The target is a YafQ family toxin of a type II toxin-antitoxin system from Desulfovibrionaceae.

Target sequence: MRFQFTRRFEQSFKKAHKRGKDIGKLEHIMDCIIQGQPLPPRCRDHLLEGNFKGVRECHVEPDWLLLYFQDADRIVFVDTGTHADLFR

Starting nanobody, numbered sequentially along the chain: QVKLEESGGGLVQAGGSLRLSCAASERLSDDIYMAWFRQAPGAEREFVAVIKWGGFISYYADSVKGRFTISRDNAKVTVYLQMNNLKREDTAVYFCAVIVGPVTSTRSSEFDYWGQGTQVTVSS

The two are predicted to dock like this:
């Protein structure tokens, strides 16, 4: 599967690292997505609606989200952060 | 047309280190990714690591995570693979590769340009 990181995702990834978040948790979930493996149920992976049509949300932690897009051609890692970071 | 050249391979004892380089013939767009693959005798090419030219984010195969580090030096149009705590199973020809466009992959069949490869041999 082809994949890419948006500039927004890169900035947010750096911010999460600087905040002391466990990047290994995020990388594990990204591995599952890239390899097409099922995500753990606790991640509550689902499609967003409205202005985020086609974007999926899953939980790295209860208030640490990963936003990504996936179609037949590729995966796009869109953004990551708290609910406040992403939806304010 | 991009030309890629790997260097830095060689023979090393298990537990040792090597640093590979991949030089591009021209400066790549900041949105282009460079990946490392490796091919052991009788095996298919397998993904090792990838980095974006204009960014700092990288992604690693599970088998090398924590031991290998990919980095870049835009001034030299060069990407590096630092390989530490080498194991016998790391023995392979290592290739750098690029997909045309702002995407990457873990599948070797998706890549457009390849270097010639550099041999890494890890002895026990």

All structures and changes in binding described here are computational predictions, not measurements.

Q: The nanobody's Val100, in CDR3, has no steady contact with the target. What does V100T do?

A: The variant ranks better and becomes the parent sequence. Thr100 makes no steady contact either, so the interface does not explain the gain.

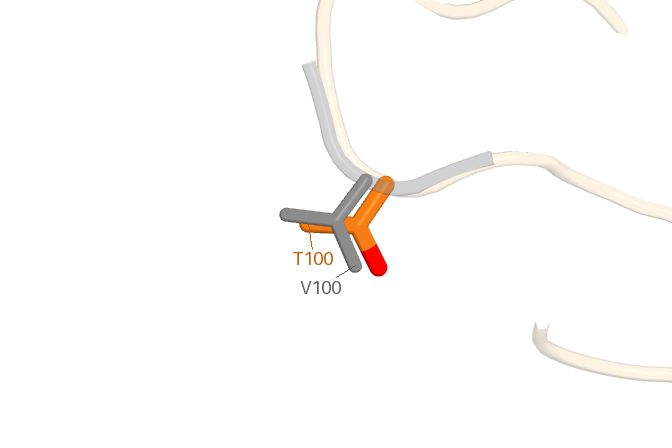
V100T, with no target residue close enough to draw; close-ups show the old side chain in gray, the new in orange and target residues in blue. Only one of the repeated predictions is pictured each time, with dashes for its possible hydrogen bonds; the text counts only contacts that most of the models share.

Q: Thr106 in CDR3 packs against target Phe3. How does T106L fare?

A: Predicted affinity is much lower, and the parent stays. The model finds no reliable binding arrangement, perhaps because the larger leucine is hard to accommodate with the rest of this loop unchanged.

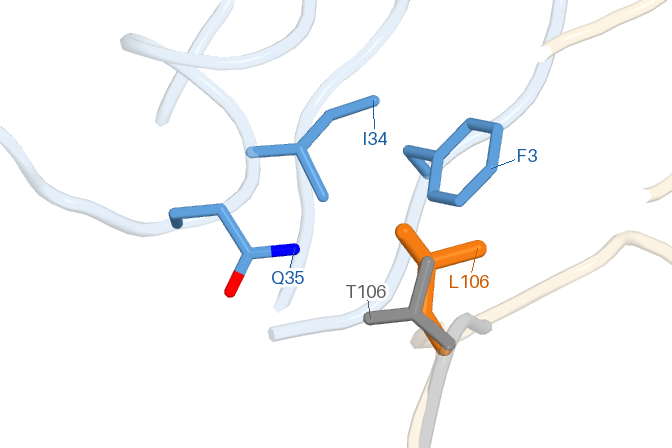
T106L beside target Phe3, Ile34 and Gln35.

Q: What follows from F111W, at a CDR3 position with no steady target contact?

A: The predicted effect is strongly negative, so it is dropped. Trp111 does not engage the target, yet binder Tyr33 and Lys52 lose their hydrogen bonds to the backbone of target Phe5, and Tyr33 leaves target Gln4. The bulkier ring may shift the binding loops from behind.

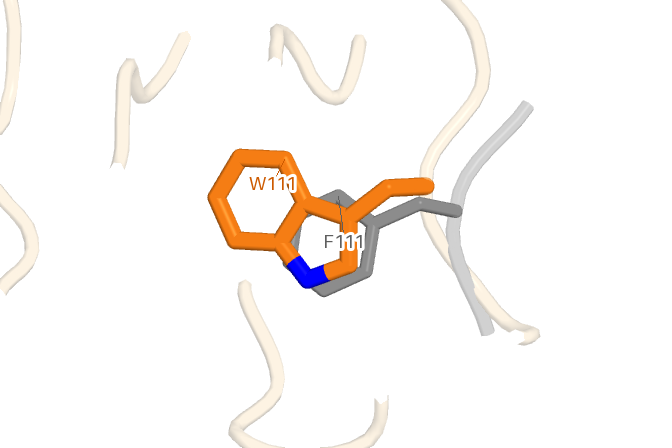
F111W, with no target residue near enough to draw.

Q: Ser29 in CDR1 has no steady contact, while in CDR3 Val103 rests on target Arg2 and Phe3, and Thr106 on Phe3. What about S29D+V103T+T106L?

A: It ranks about the same, and the parent is retained. Asp29 makes no steady contact, Thr103 lies against target Arg2 and Gln4, and Leu106 against Phe3 and Ile34, while binder Tyr59 loses Phe3. Leucine at 106 can evidently fit in some settings, though which companion mutation allows this is unclear.

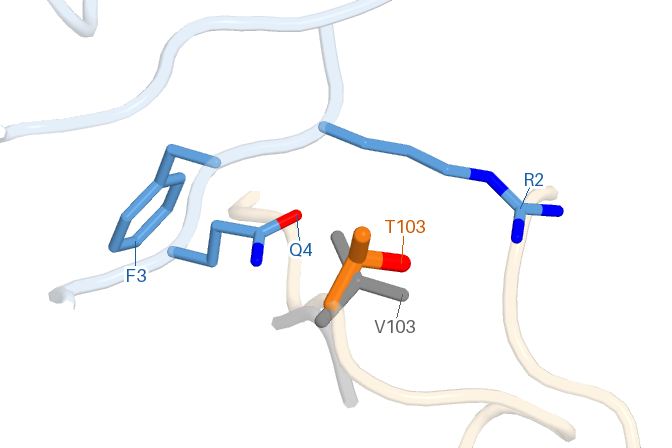
V103T with target Arg2, Phe3 and Gln4.

Q: What happens when T106W puts tryptophan in place of the threonine touching target Phe3?

A: The variant is predicted to bind far worse and is set aside. No dependable complex emerges. As with leucine alone, crowding is a plausible cause.

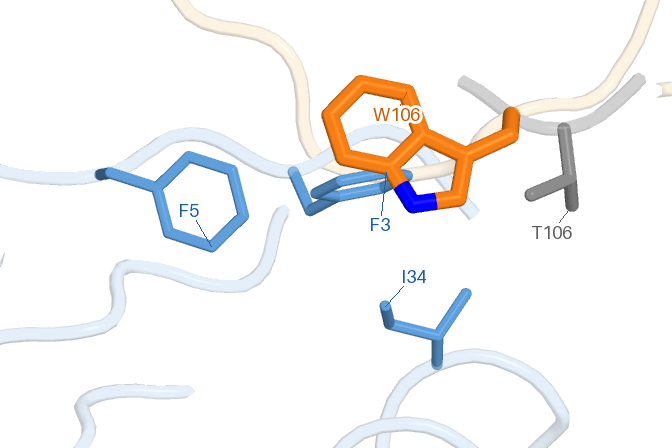
T106W laid onto the parent's pose, near target Phe3, Phe5 and Ile34.

Q: Tyr33 in CDR1 packs on target Gln4 and Phe5 and hydrogen bonds to the Phe5 backbone. Phe56 in CDR2 touches target Lys14, and Thr104 in CDR3 lies on Phe3, bonded backbone to backbone. How does Y33T+F56W+T104S do?

A: It ranks far worse and is discarded, with its placement on the target uncertain. Threonine probably cannot reach as far as tyrosine did, but any of the mutations could be responsible.

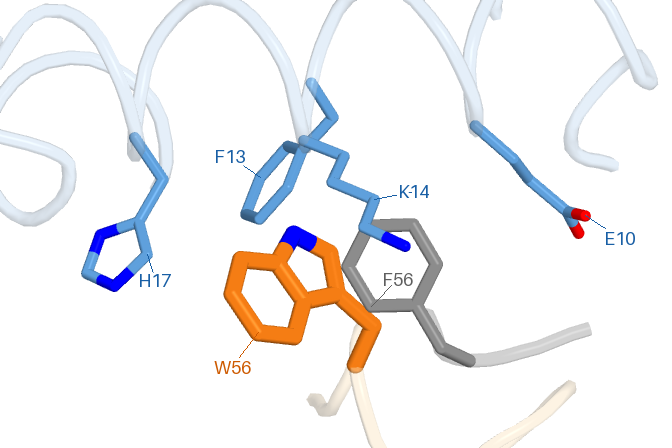
F56W near target Glu10, Phe13, Lys14 and His17.

Q: Gly55 in CDR2 only grazes target Glu10. What is the effect of G55N?

A: Predicted affinity falls sharply, so glycine stays. The model cannot settle on a complex. Glycine takes little room and permits backbone angles that most residues resist, and this loop may need either property.

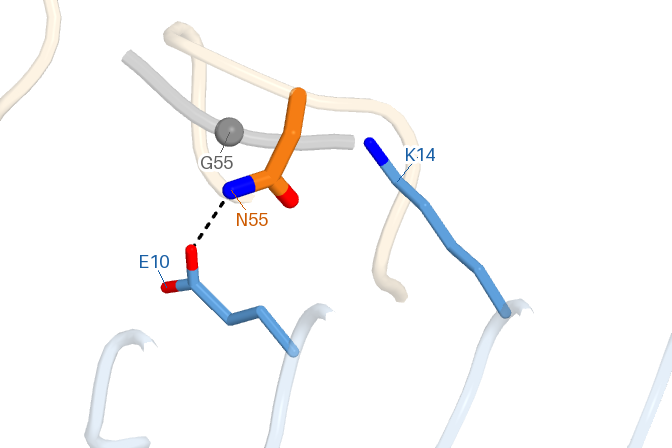
G55N near target Glu10 and Lys14.

Q: Lys52 in CDR2 forms a salt bridge with target Glu10 and a hydrogen bond to the Phe5 backbone. In CDR3, Ser105 and Glu110 touch target Arg2, the glutamate through a salt bridge. Where does K52V+S105G+E110K land?

A: It ranks far below the parent and is dropped. No trustworthy pose is found. Removing both salt bridges and putting a positive charge near target Arg2 is a likely cause, though the mutations are not separated.

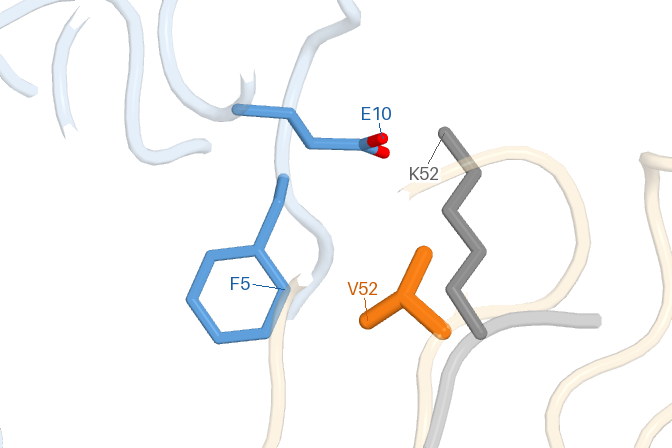
K52V laid onto the parent's pose, with target Phe5 and Glu10.

Q: Lys52 again holds target Glu10 and the Phe5 backbone, while in CDR3 Pro102 brushes Gln4 and Val103 rests on Arg2 and Phe3. What does K52R+P102S+V103T bring?

A: The predicted effect is positive, and this becomes the parent sequence. Arg52 keeps the salt bridge, although it loses the Phe5 bond and sits near the like-charged target Arg7. Ser102 still brushes Gln4, Thr103 hydrogen bonds to Arg2, and the backbone of binder Phe56 gains a bond to Glu10. The new polar contacts may outweigh the losses, which include binder Tyr33's packing on Gln4 and Phe5, but no single mutation can be credited.

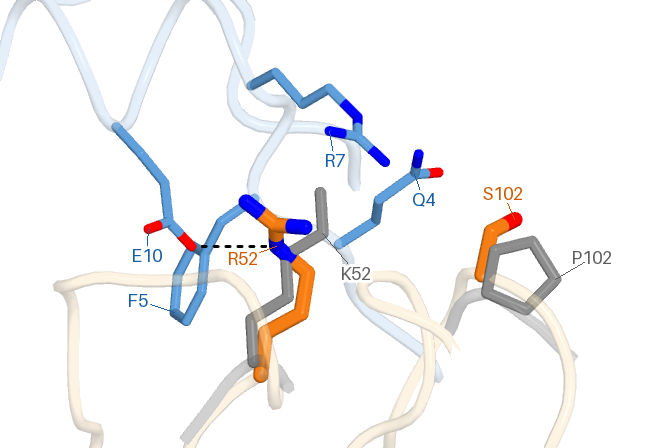
K52R and P102S with target Gln4, Phe5, Arg7 and Glu10.

Q: Tyr59 in CDR2 packs against target Phe3, Asp31 and Ile34 and hydrogen bonds to that aspartate. What does Y59F change?

A: The variant is predicted to bind worse, so tyrosine remains. Phe59 touches target Met30, Asp31 and Ile34, but the hydrogen bond and the Phe3 contact are gone. The hydroxyl seems to matter, as added packing by binder Tyr33 and Thr103 does not make up the loss.

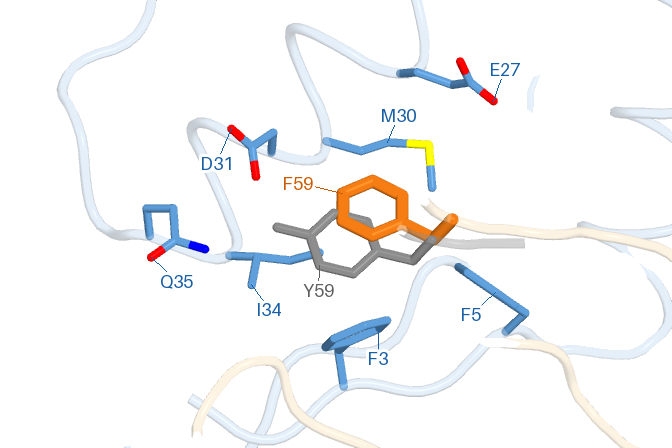
Y59F among target Phe3, Phe5, Glu27, Met30, Asp31, Ile34 and Gln35.

Q: How does G55D fare, replacing the glycine that skims target Glu10?

A: Predicted affinity is far lower, and the mutation is rejected. Asp55 presses against the like-charged Glu10, and binder Phe56 loses its backbone bond to that residue, although Tyr33 and Arg52 regain contacts with target Phe5. Repulsion may contribute, but neutral asparagine also ranks poorly, which suggests a problem of space or loop shape.

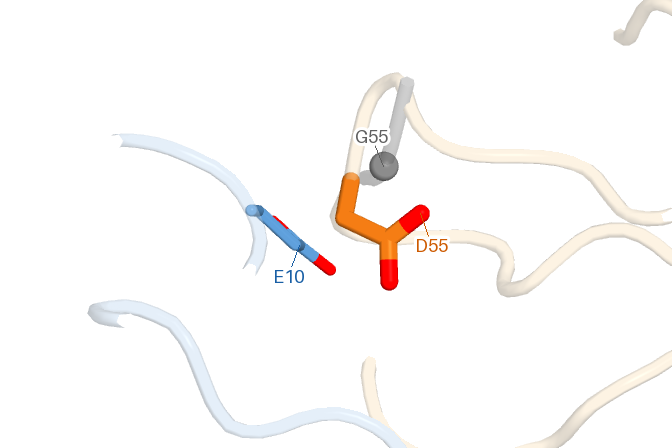
G55D beside target Glu10.

Q: The binder's Asp31 in CDR1 forms a salt bridge with target Arg7, Gly55 grazes Glu10, and Ile99 in CDR3 grazes Arg2. What comes of D31E+G55T+I99L?

A: It ranks much worse and is not kept. Glu31 and Leu99 make no steady contact, and Thr55 leans on target Glu10. Binder Phe56 and Tyr33 lose their hydrogen bonds to Glu10 and Phe5, while new ones form with target Gln4 and Gln35. Both the lost salt bridge and a side chain at 55 are plausible causes.

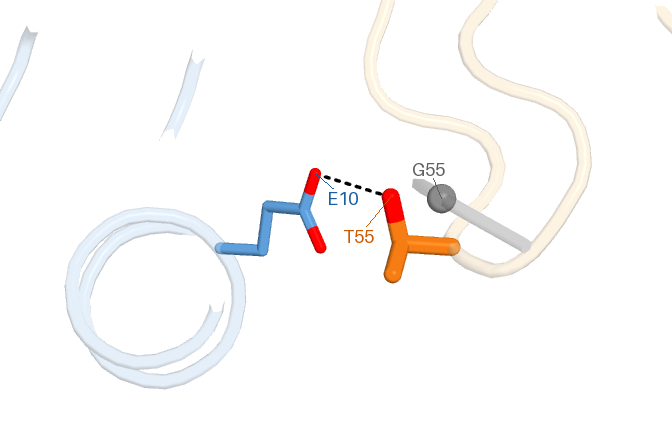
G55T beside target Glu10.

Q: Ile57 in CDR2 nestles among target Phe5, Phe9, Glu10 and Phe13. Ser102 lightly touches target Gln4, and Ser105 Met1 and Phe3. How does I57S+S102I+S105A compare?

A: The predicted effect is strongly negative, and the parent stands. The binding arrangement becomes uncertain. A small polar serine would leave the aromatic patch poorly filled, making I57S a suspect, though it is not tested alone.

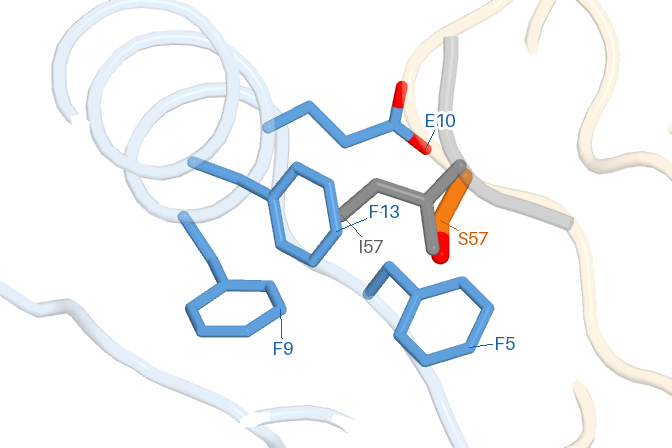
I57S laid onto the parent's pose, with target Phe5, Phe9, Glu10 and Phe13.

Q: Tyr33 hydrogen bonds to the backbone of target Phe5, while Gly55 and Ile99 skim Glu10 and Arg2. What does Y33F+G55D+I99V do?

A: This variant is predicted to bind much worse and is discarded. It has no reliable pose. G55D is very unfavorable by itself, so the result says little about the other mutations.

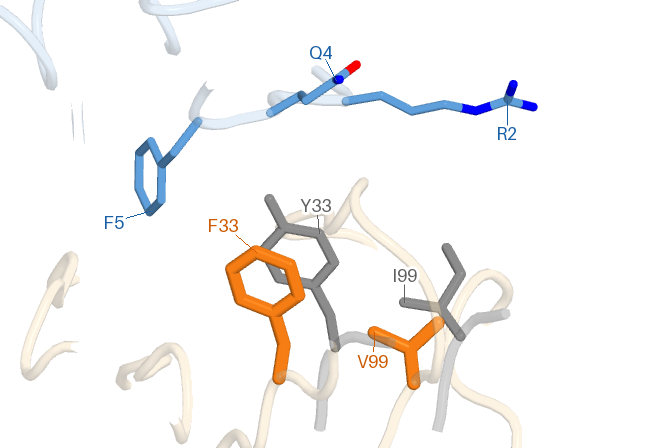
Y33F and I99V with target Arg2, Gln4 and Phe5.

Q: In CDR1, Asp30 brushes target Arg7 and Asp31 forms a salt bridge with it. Thr104 packs on target Phe3 and pairs with its backbone. What about D30A+D31N+T104I?

A: Predicted affinity is much lower, so none is carried forward. The model cannot place the nanobody with confidence. Stripping the negative charge beside Arg7 may be the cause, or the bulkier isoleucine may disturb the backbone pairing.

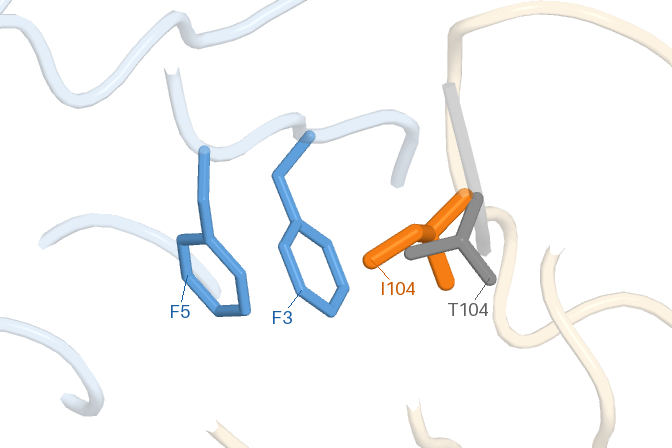
T104I near target Phe3 and Phe5.

Q: Ile32 in CDR1 and Ser58 in CDR2 have no steady target contact, and Ser105 just reaches target Met1 and Phe3. How does I32D+S58A+S105T do?

A: It is predicted to bind better and becomes the parent sequence. Thr105 packs on target Arg2, and binder Arg52 recovers the hydrogen bond to the Phe5 backbone. Asp32 and Ala58 make no steady contact. Threonine's extra methyl group may help, but indirect effects of the other mutations are also possible.

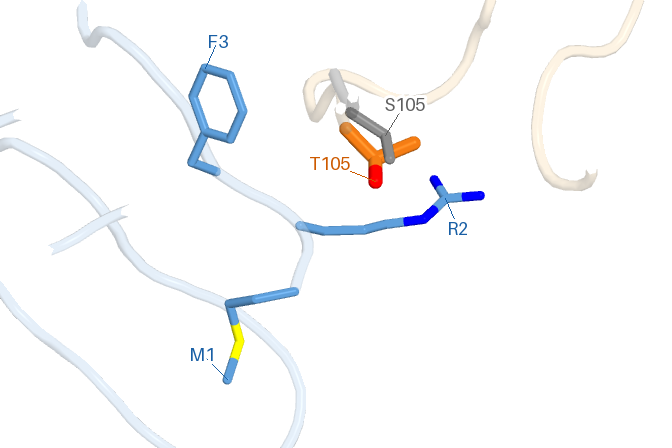
S105T with target Met1, Arg2 and Phe3.

Q: Arg52 now engages target Glu10 and the Phe5 backbone while lying near Arg7. Ser102 brushes Gln4, and Thr103 packs on and hydrogen bonds to Arg2. What happens when R52K+S102P+T103V restores the original residues?

A: The variant ranks worse, and the parent is kept. Lys52 holds the Phe5 bond but lacks the salt bridge, Pro102 packs on Gln4, and Val103 touches Arg2 without a hydrogen bond. The missing polar contacts probably explain the drop, which again supports the earlier mutations as a group.

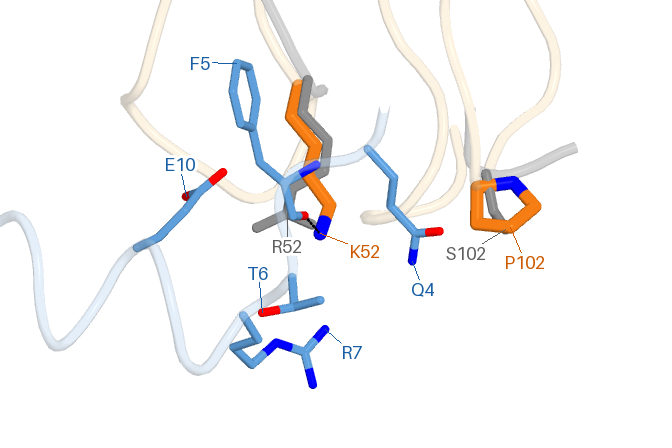
R52K and S102P with target Gln4, Phe5, Thr6, Arg7 and Glu10.

Q: Tyr33 and Arg52 both bond to the backbone of target Phe5, Arg52 also pairs with Glu10, and Tyr59 contacts target Phe3, Asp31 and Ile34. What is the result of Y33F+R52K+Y59R?

A: The predicted effect is strongly negative, so the parent is unchanged. Phe33 packs on Phe5, Lys52 pairs with Glu10, and Arg59 forms salt bridges with target Glu27 and Asp31. However, both bonds to the Phe5 backbone vanish, as do the links from binder Asp31 to Arg7, Phe56's backbone to Glu10, and Thr103's hydrogen bond to Arg2. The new charge pairs apparently cannot compensate.

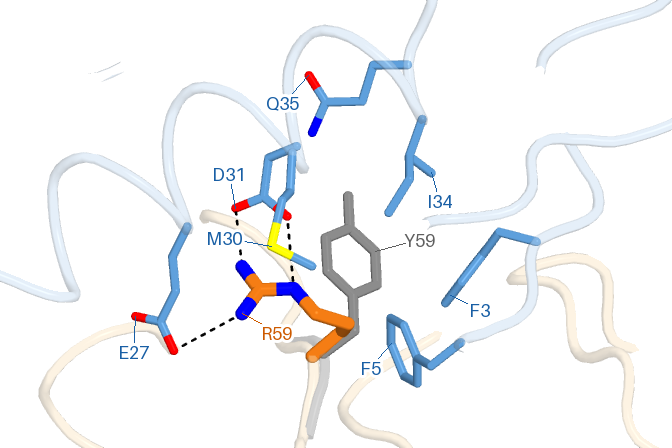
Y59R among target Phe3, Phe5, Glu27, Met30, Asp31, Ile34 and Gln35.

The best design carries I32D+K52R+S58A+V100T+P102S+V103T+S105T. It ranks far better than the starting nanobody, and its interface is predicted with confidence.

Final sequence: QVKLEESGGGLVQAGGSLRLSCAASERLSDDDYMAWFRQAPGAEREFVAVIRWGGFIAYYADSVKGRFTISRDNAKVTVYLQMNNLKREDTAVYFCAVITGSTTTTRSSEFDYWGQGTQVTVSS

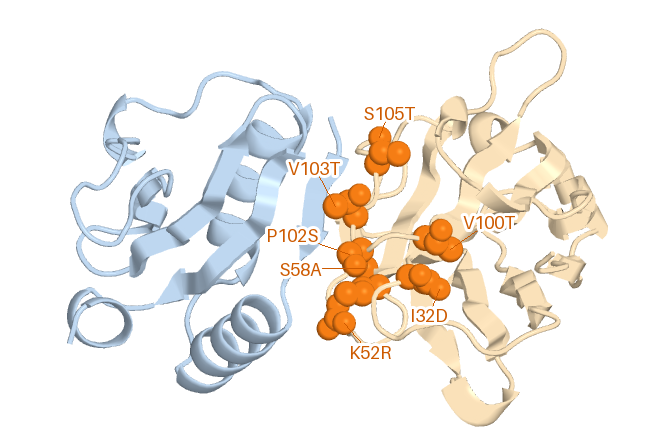
The final complex, with the target in pale blue, the binder in pale orange and side chains that differ from the start as orange spheres.

The predictions favor a binder that holds the target's N-terminal strand through hydrogen bonds, with Tyr33 and Arg52 reaching the Phe5 backbone and Thr104 pairing with the Phe3 backbone. They favor a hydrophobic Ile57 against target Phe5, Phe9 and Phe13, with Phe56 alongside on the helix. At 59 they prefer tyrosine, which combines packing on target Phe3 and Ile34 with a hydrogen bond to target Asp31.

Around this core, the favored charges are complementary: binder Asp30 and Asp31 face target Arg7, Arg52 faces Glu10, Glu110 faces Arg2, and framework Lys65 faces target Asp31. Small threonines at 103 and 105 suit target Arg2. Much of this rests on grouped mutations and modelled contacts, so individual contributions remain uncertain.

The predictions argue against replacing Gly55, enlarging Phe111 to tryptophan, adding bulk at 106 on its own, removing Tyr59's hydroxyl, or trading the bonds to the target's backbone for new salt bridges.